# Designing a nanobody against a Vibrio Arm DNA-binding domain

The target is an Arm DNA-binding domain-containing protein from Vibrio parahaemolyticus.

Target sequence: MTITERALKSKNNFPTDKPHQDLADGGGLLARFYKSGKISFCYRFRWQGKQAILTIGTYPQVSLKEAREVHREAKKMLARENEHPLLCTMEQA

Starting nanobody, numbered sequentially along the chain: QVQLVESGGGLVQPGGSLRLSCAASGFTLRDYPSSWVRQAPGEGFEWVSSITSSGKTYDGDSAKGRFTTSRDDAKNTLYLQMSNLQPEDTGVYYCATVHRQSPLEFQLSWGQGTQVTVSS

Folding the sequences together gives this model.
Amino acid sequence: MTITERALKSKNNFPTDKPHQDLADGGGLLARFYKSGKISFCYRFRWQGKQAILTIGTYPQVSLKEAREVHREAKKMLARENEHPLLCTMEQA
Amino acid sequence: QVQLVESGGGLVQPGGSLRLSCAASGFTLRDYPSSWVRQAPGEGFEWVSSITSSGKTYDGDSAKGRFTTSRDDAKNTLYLQMSNLQPEDTGVYYCATVHRQSPLEFQLSWGQGTQVTVSS
């Protein structure tokens, strides 16, 4: 795991010349550091042959521990094809 | 604008029952998948159950046989009927929905949670 509480508490962890910078935690989980100072946890995954992203929530309202737990559940459920309870969207039609 | 408000928690003795409600506003609940998730003191989140937009339900291991998830479309409300409650079921219960922001972008929304305490 590469995300740490120290990194989340540091506002200047990445260069500021981009709209955001991502810090990966593995398995598609990442922390997205916005130029505004906002930090969001996101899960990047493949869905129906394309790259998709689930925004889990914003630090610190959602803790690093909570984000990892949601990610773990999302990964387990995605492995059951597109009938994933947390990530199963409305029907494609 | 999107809001989820859980209610119905409380103190109950082992073996008891509770019905949790999650009132949704700002969106139509049946258009999105919804889940119940709980967090025990000092523990992580545990997925309890989910319901899809079509009404198909999925239960986590801890919920099988004891908890029933349902949705009342007319009231825009999600329910969790819990029976045979045990101290291990103590925690804060949240409802959560996954909203589609664009074809490949999704957003998880959470309620504030309702406390369930099971003690003798």

Every structure and binding outcome here is computed rather than measured.

## Design 1

Problem: The binder's F106, in CDR3, touches target W47, L54 and T89, and its backbone hydrogen-bonds with target I53 and T55. How is predicted binding affected by F106->I?

Solution: Very negatively. No reliable binding pose emerges. Isoleucine probably cannot replace the ring's broad hydrophobic surface.

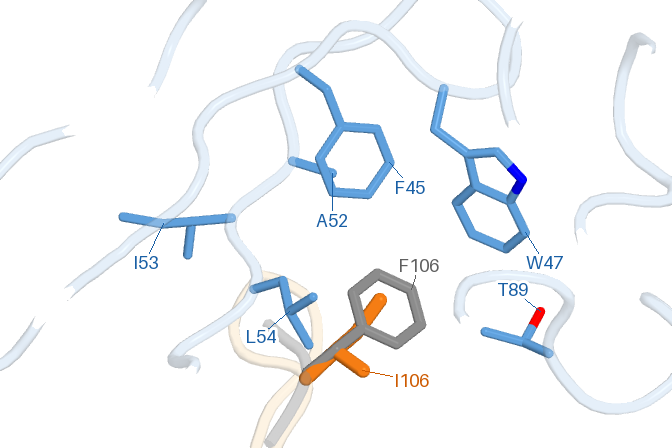
F106->I near target W47, L54 and T89, with the old side chain gray, the new one orange and target residues blue. Dashes in these pictures mark polar contacts in a single prediction; some don't hold up in repeat predictions, and the text doesn't count them.

## Design 2

Problem: CDR3's L108 touches target I56 and shares a backbone hydrogen bond with target T55. Up, down or flat: predicted binding after L108->V?

Solution: Up, and the change is kept. Valine retains both contacts and adds target L54, although binder W47, Y58 and F106 each lose a contact. Its beta-branched shape may suit pairing with the target's strand.

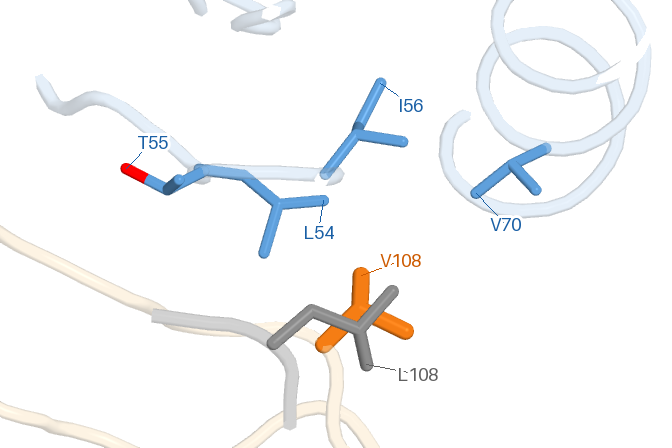
L108->V beside target L54, T55 and I56.

## Design 3

Problem: The binder's F106 now rests against target F45, L54 and M90. Is the modelled interaction likely to be reinforced by F106->V?

Solution: No, it is likely to be badly undermined, and no dependable pose is found. Valine presumably leaves much of the ring's space empty.

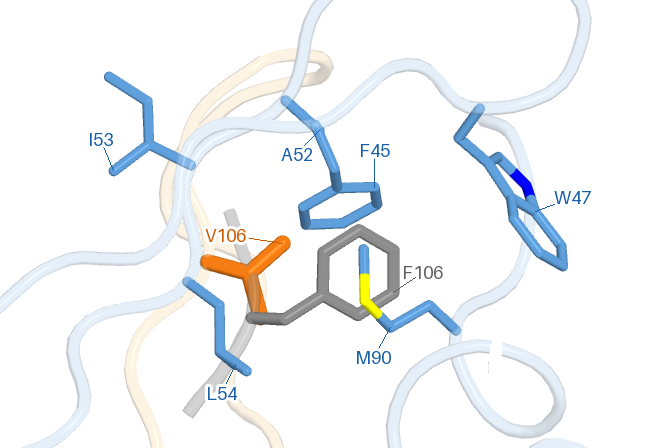
F106->V near target F45, L54 and M90.

## Design 4

Problem: Y58, in CDR2, lies against target R80 and hydrogen-bonds to target E83. Suppose someone swaps in Y58->F. Is that an upgrade for predicted binding?

Solution: No, a steep downgrade, with no trustworthy pose. Phenylalanine lacks only the hydroxyl, which suggests that this polar group matters here.

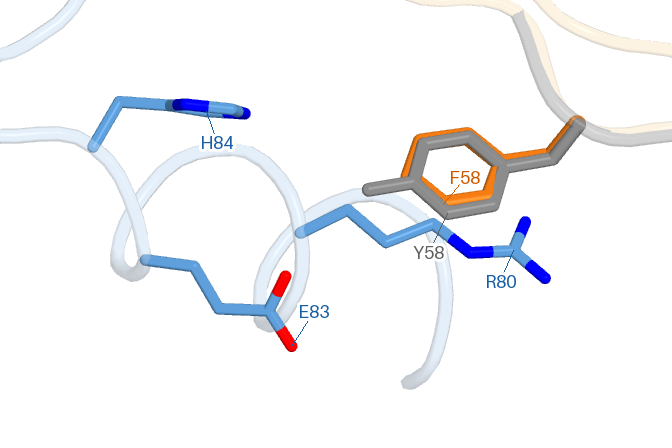
Y58->F near target R80 and E83.

## Design 5

Problem: CDR1's P33 touches target M77 and E81, and CDR3's E105 touches target I53. Is the variant with P33->A and E105->M predicted to bind more poorly than the best design so far?

Solution: Yes, far more poorly, and its placement is uncertain. Losing either proline's rigidity or glutamate's charge could matter, but this design cannot separate them.

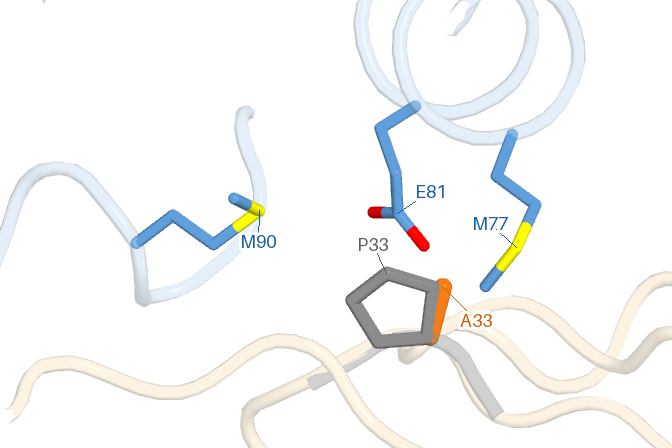
P33->A near target M77 and E81.

## Design 6

Problem: CDR1's S35 grazes target M77. CDR3's R100 touches target M90, E91 and A93 and hydrogen-bonds to the M90 backbone. Would S35->P with R100->K be predicted to mature affinity?

Solution: No, predicted affinity erodes sharply. P35 meets target L86, while K100 keeps only its packing against M90. Lysine may be a poor substitute for arginine's broad guanidinium group, or proline may distort the backbone.

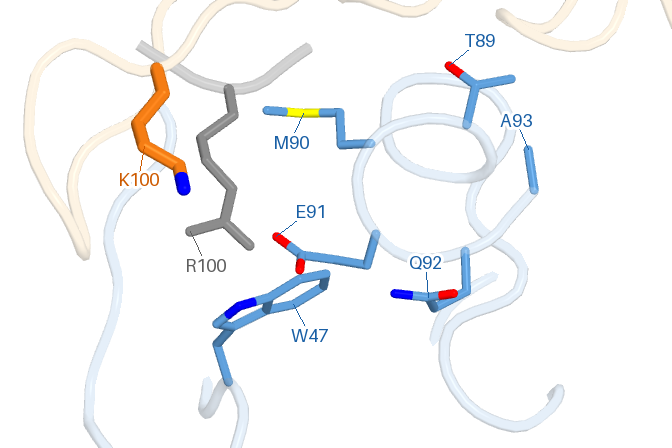
R100->K near target M90, E91 and A93.

## Design 7

Problem: The binder's R100 still reaches target M90, E91 and A93. How is predicted binding affected by R100->T?

Solution: Very negatively, leaving no convincing pose. Threonine is short and uncharged, so it probably cannot reproduce arginine's contacts with the target's tail.

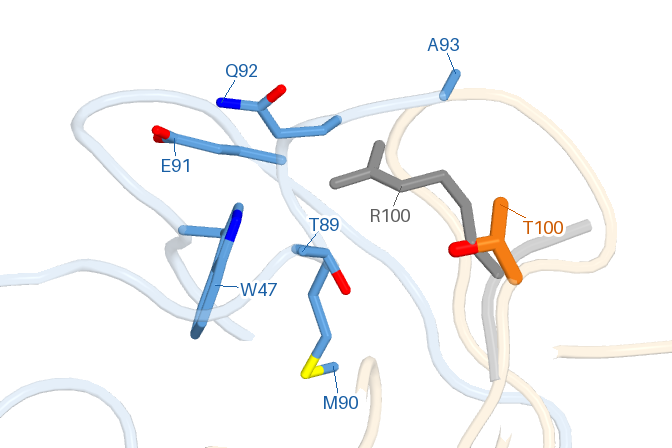
R100->T near target M90, E91 and A93.

## Design 8

Problem: CDR3's V98 sits against target L54. Up, down or flat: predicted binding after V98->F?

Solution: Far down, with no settled pose. The aromatic ring may be too bulky for this space between the target's strand and helix.

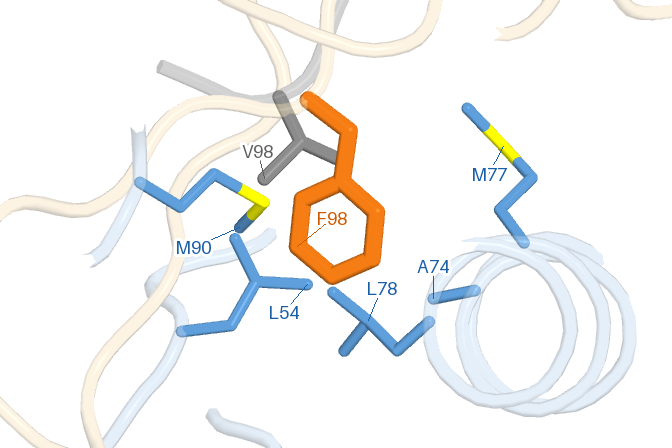
V98->F near target L54, A74, M77 and L78.

## Design 9

Problem: The binder's S35 only brushes target M77. Is the modelled interaction likely to be reinforced by S35->V?

Solution: No, it is likely undermined. Valine makes no consistent target contact, so the added hydrophobic bulk apparently buys nothing. The contacts do not fully explain the decline.

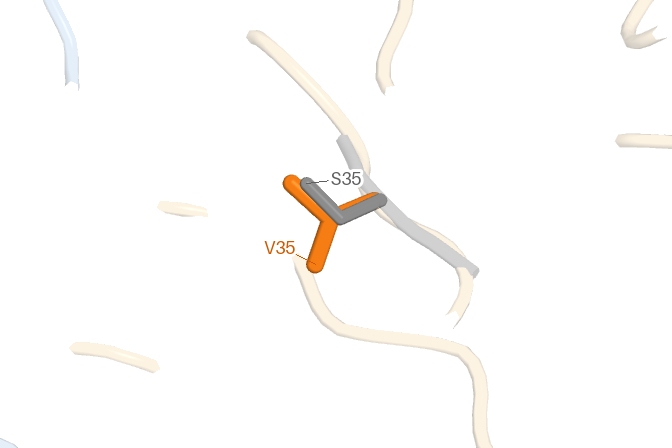
S35->V, with no target residue close enough to draw.

## Design 10

Problem: The binder's P33 rests on target M77 and E81. Suppose someone swaps in P33->A alone. Is that an upgrade for predicted binding?

Solution: No, more of a wash, and it is not kept. Alanine skims target P85, L86 and T89, while binder Y32 gains target T89 and binder Y58 gains target P85, perhaps compensating. Design 5's loss therefore probably comes from E105->M or the combination.

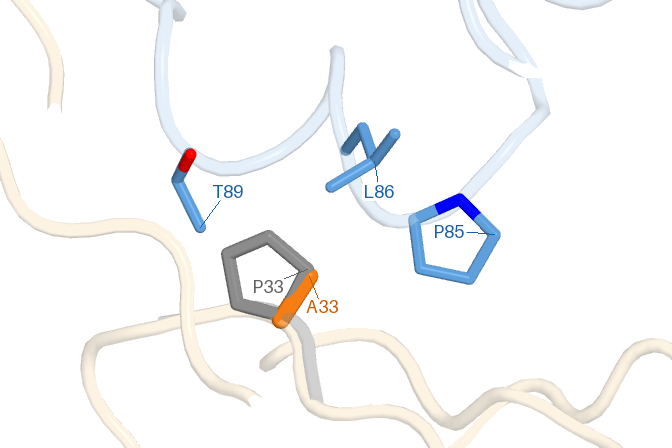
P33->A near target P85, L86 and T89.

## Design 11

Problem: CDR2's T52 lightly touches target R80 and E81, and the binder's F106 contacts target F45, L54 and M90. Is the variant with T52->F and F106->L predicted to bind more poorly than the best design so far?

Solution: Yes, far more poorly, with no credible pose. Earlier results make the lost ring at 106 a suspect, though a new ring beside two charged residues could also hurt.

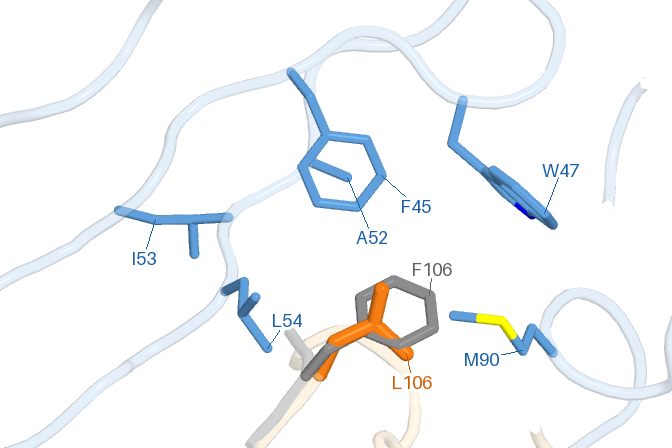
F106->L near target F45, L54 and M90.

## Design 12

Problem: CDR2's S54 just reaches H84, in a target loop. Would S54->R be predicted to mature affinity?

Solution: Yes, predicted affinity improves, and the change joins L108->V. Arginine lies against H84, probably helped by its longer reach. Binder V98 gains target L78 and binder F106 regains target W47, while binder E105 loosens from target I53.

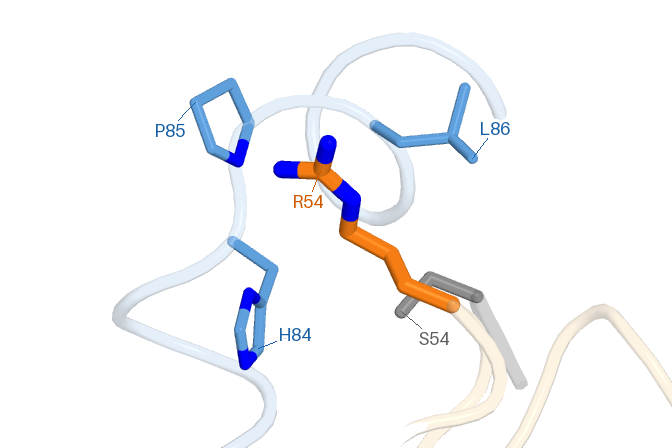
S54->R beside target H84, P85 and L86.

## Design 13

Problem: The binder's F106 now nestles among target F45, W47, A52 and L54. How is predicted binding affected by F106->L alone?

Solution: Very negatively, and no pose is well supported. Isoleucine, valine and leucine all fare badly here, suggesting that this pocket needs the ring's size and flat shape, beyond simple hydrophobicity.

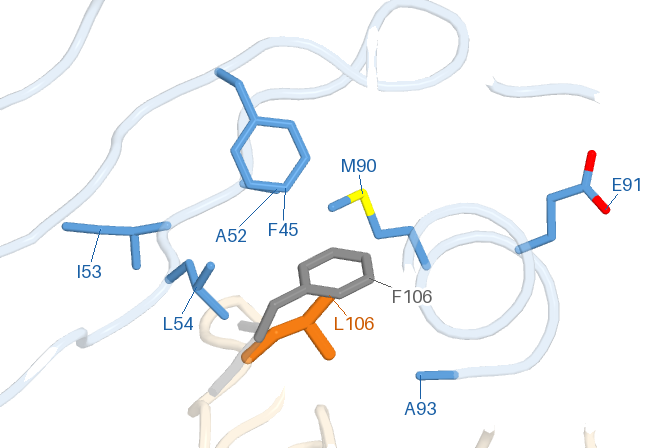
F106->L near target F45, A52 and L54.

## Design 14

Problem: The binder's R100 now forms a salt bridge with target E91. Up, down or flat: predicted binding after R100->Y?

Solution: Far down, without a reliable pose. Tyrosine cannot form that salt bridge. Charge may not be everything, since the lysine variant also fares badly, albeit alongside another change.

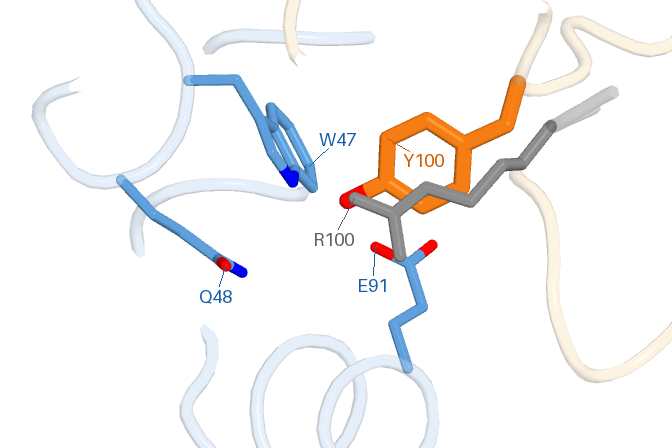
R100->Y near target W47, Q48 and E91.

## Design 15

Problem: The binder's V98 touches target M77 and L78. CDR3's Q107 lies against target T55 and hydrogen-bonds to its backbone. Is the modelled interaction likely to be reinforced by V98->L with Q107->M?

Solution: No, it is likely to be severely undermined, and the placement is unresolved. Methionine lacks glutamine's hydrogen-bonding amide, and leucine branches differently from valine. Either could be responsible.

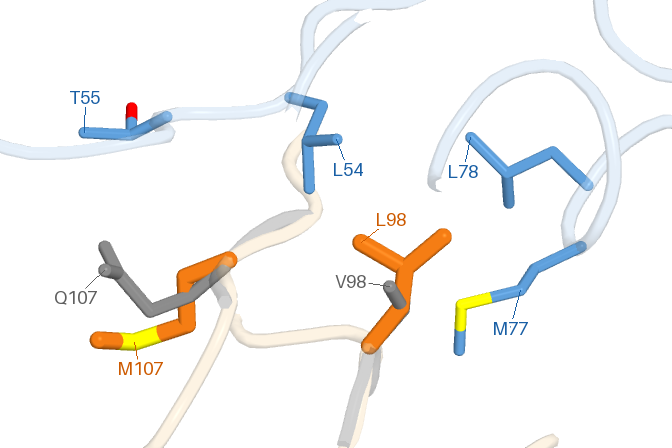
V98->L and Q107->M near target T55, M77 and L78.

## Design 16

Problem: The binder's T52 grazes target R80 and E81, while its V98 touches target M77 and L78. Suppose someone swaps in T52->Q and V98->I. Is that an upgrade for predicted binding?

Solution: Yes, an upgrade, and both are kept. Q52 lies against R80 and hydrogen-bonds to its backbone. I98 retains both contacts and adds target A74, while binder R54 gains a hydrogen bond to target H84. Glutamine's reach and isoleucine's extra carbon on a beta-branched frame may both help, but neither is tested alone.

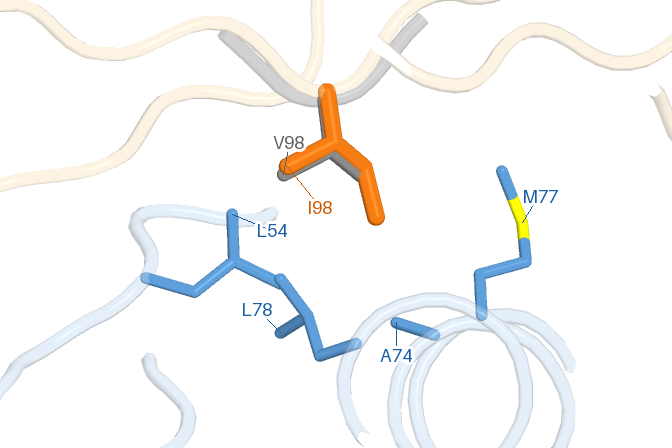
V98->I beside target A74, M77 and L78.

## Design 17

Problem: CDR2's S50 brushes target M77, and the binder's Q107 rests on target T55. Is the variant with S50->N and Q107->I predicted to bind more poorly than the best design so far?

Solution: Yes, far more poorly. The binder shifts, leaving N50 skimming target P85 and I107 skimming T55. Binder W47 loses target E69, binder R54 its hydrogen bond to target H84, and binder V108 target I56. Either change might trigger this costly movement.

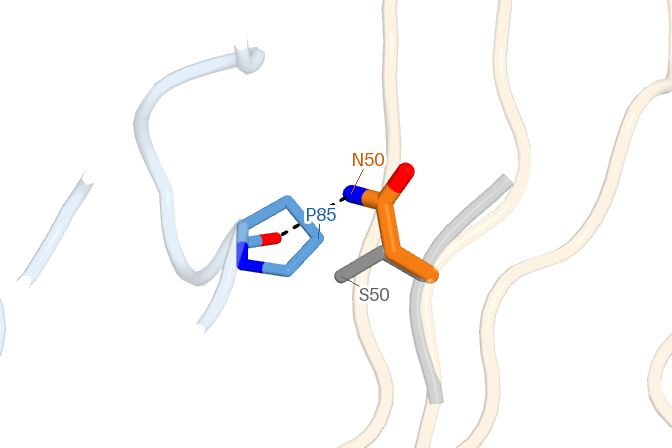
S50->N near target P85.

## Design 18

Problem: The binder's E105 makes only slight contact with target I53. Would E105->L be predicted to mature affinity?

Solution: No, predicted affinity erodes sharply, and no firm pose remains. So slight a contact does not explain this. Together with design 5, it hints that a hydrophobic side chain is unwelcome here.

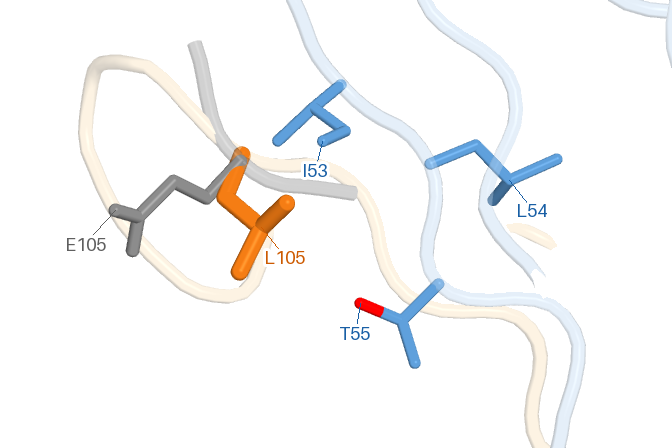
E105->L near target I53, L54 and T55.

## What this target wants

The best design overall is design 16, carrying T52->Q, S54->R, V98->I and L108->V. It is predicted to bind far better than the starting nanobody, with a confidently modelled interface.

Final sequence: QVQLVESGGGLVQPGGSLRLSCAASGFTLRDYPSSWVRQAPGEGFEWVSSIQSRGKTYDGDSAKGRFTTSRDDAKNTLYLQMSNLQPEDTGVYYCATIHRQSPLEFQVSWGQGTQVTVSS

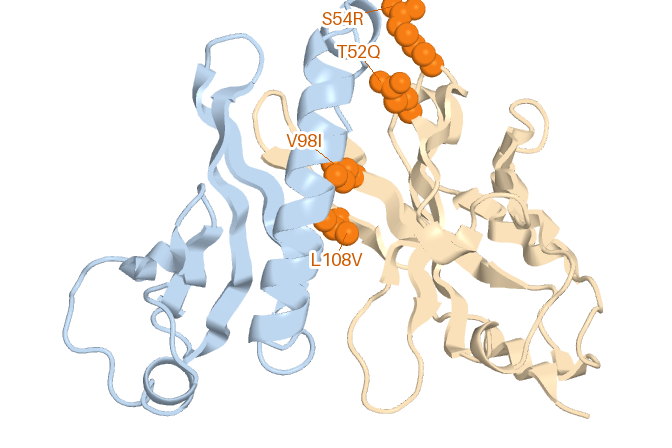
The final complex, with the target pale blue, the binder pale orange and the changed side chains as orange spheres.

The predictions favor a CDR3 that pairs with the target's strand, through backbone hydrogen bonds from binder L104, F106 and V108 to target I53 and T55. They favor phenylalanine at binder 106, among target F45, W47, A52, L54 and L78. Compact, beta-branched hydrophobic residues suit binder 108, against target L54 and I56, and binder 98, against target A74, M77 and L78.

In CDR2, they favor long polar side chains: arginine at 54 for target H84, and possibly glutamine at 52 for target R80. Binder framework residues Q39, F45, W47 and W110 cover the target helix from E66 to E73, though none is varied here.

The predictions also favor keeping binder S35, Y58, R100 and E105, even where their contacts look slight, and more tentatively S50 and Q107. Binder 33 tolerates alanine. The clearest changes to avoid are removing the ring at 106, adding one at 98, dropping the hydroxyl at 58, and giving up the charge at 100 or 105.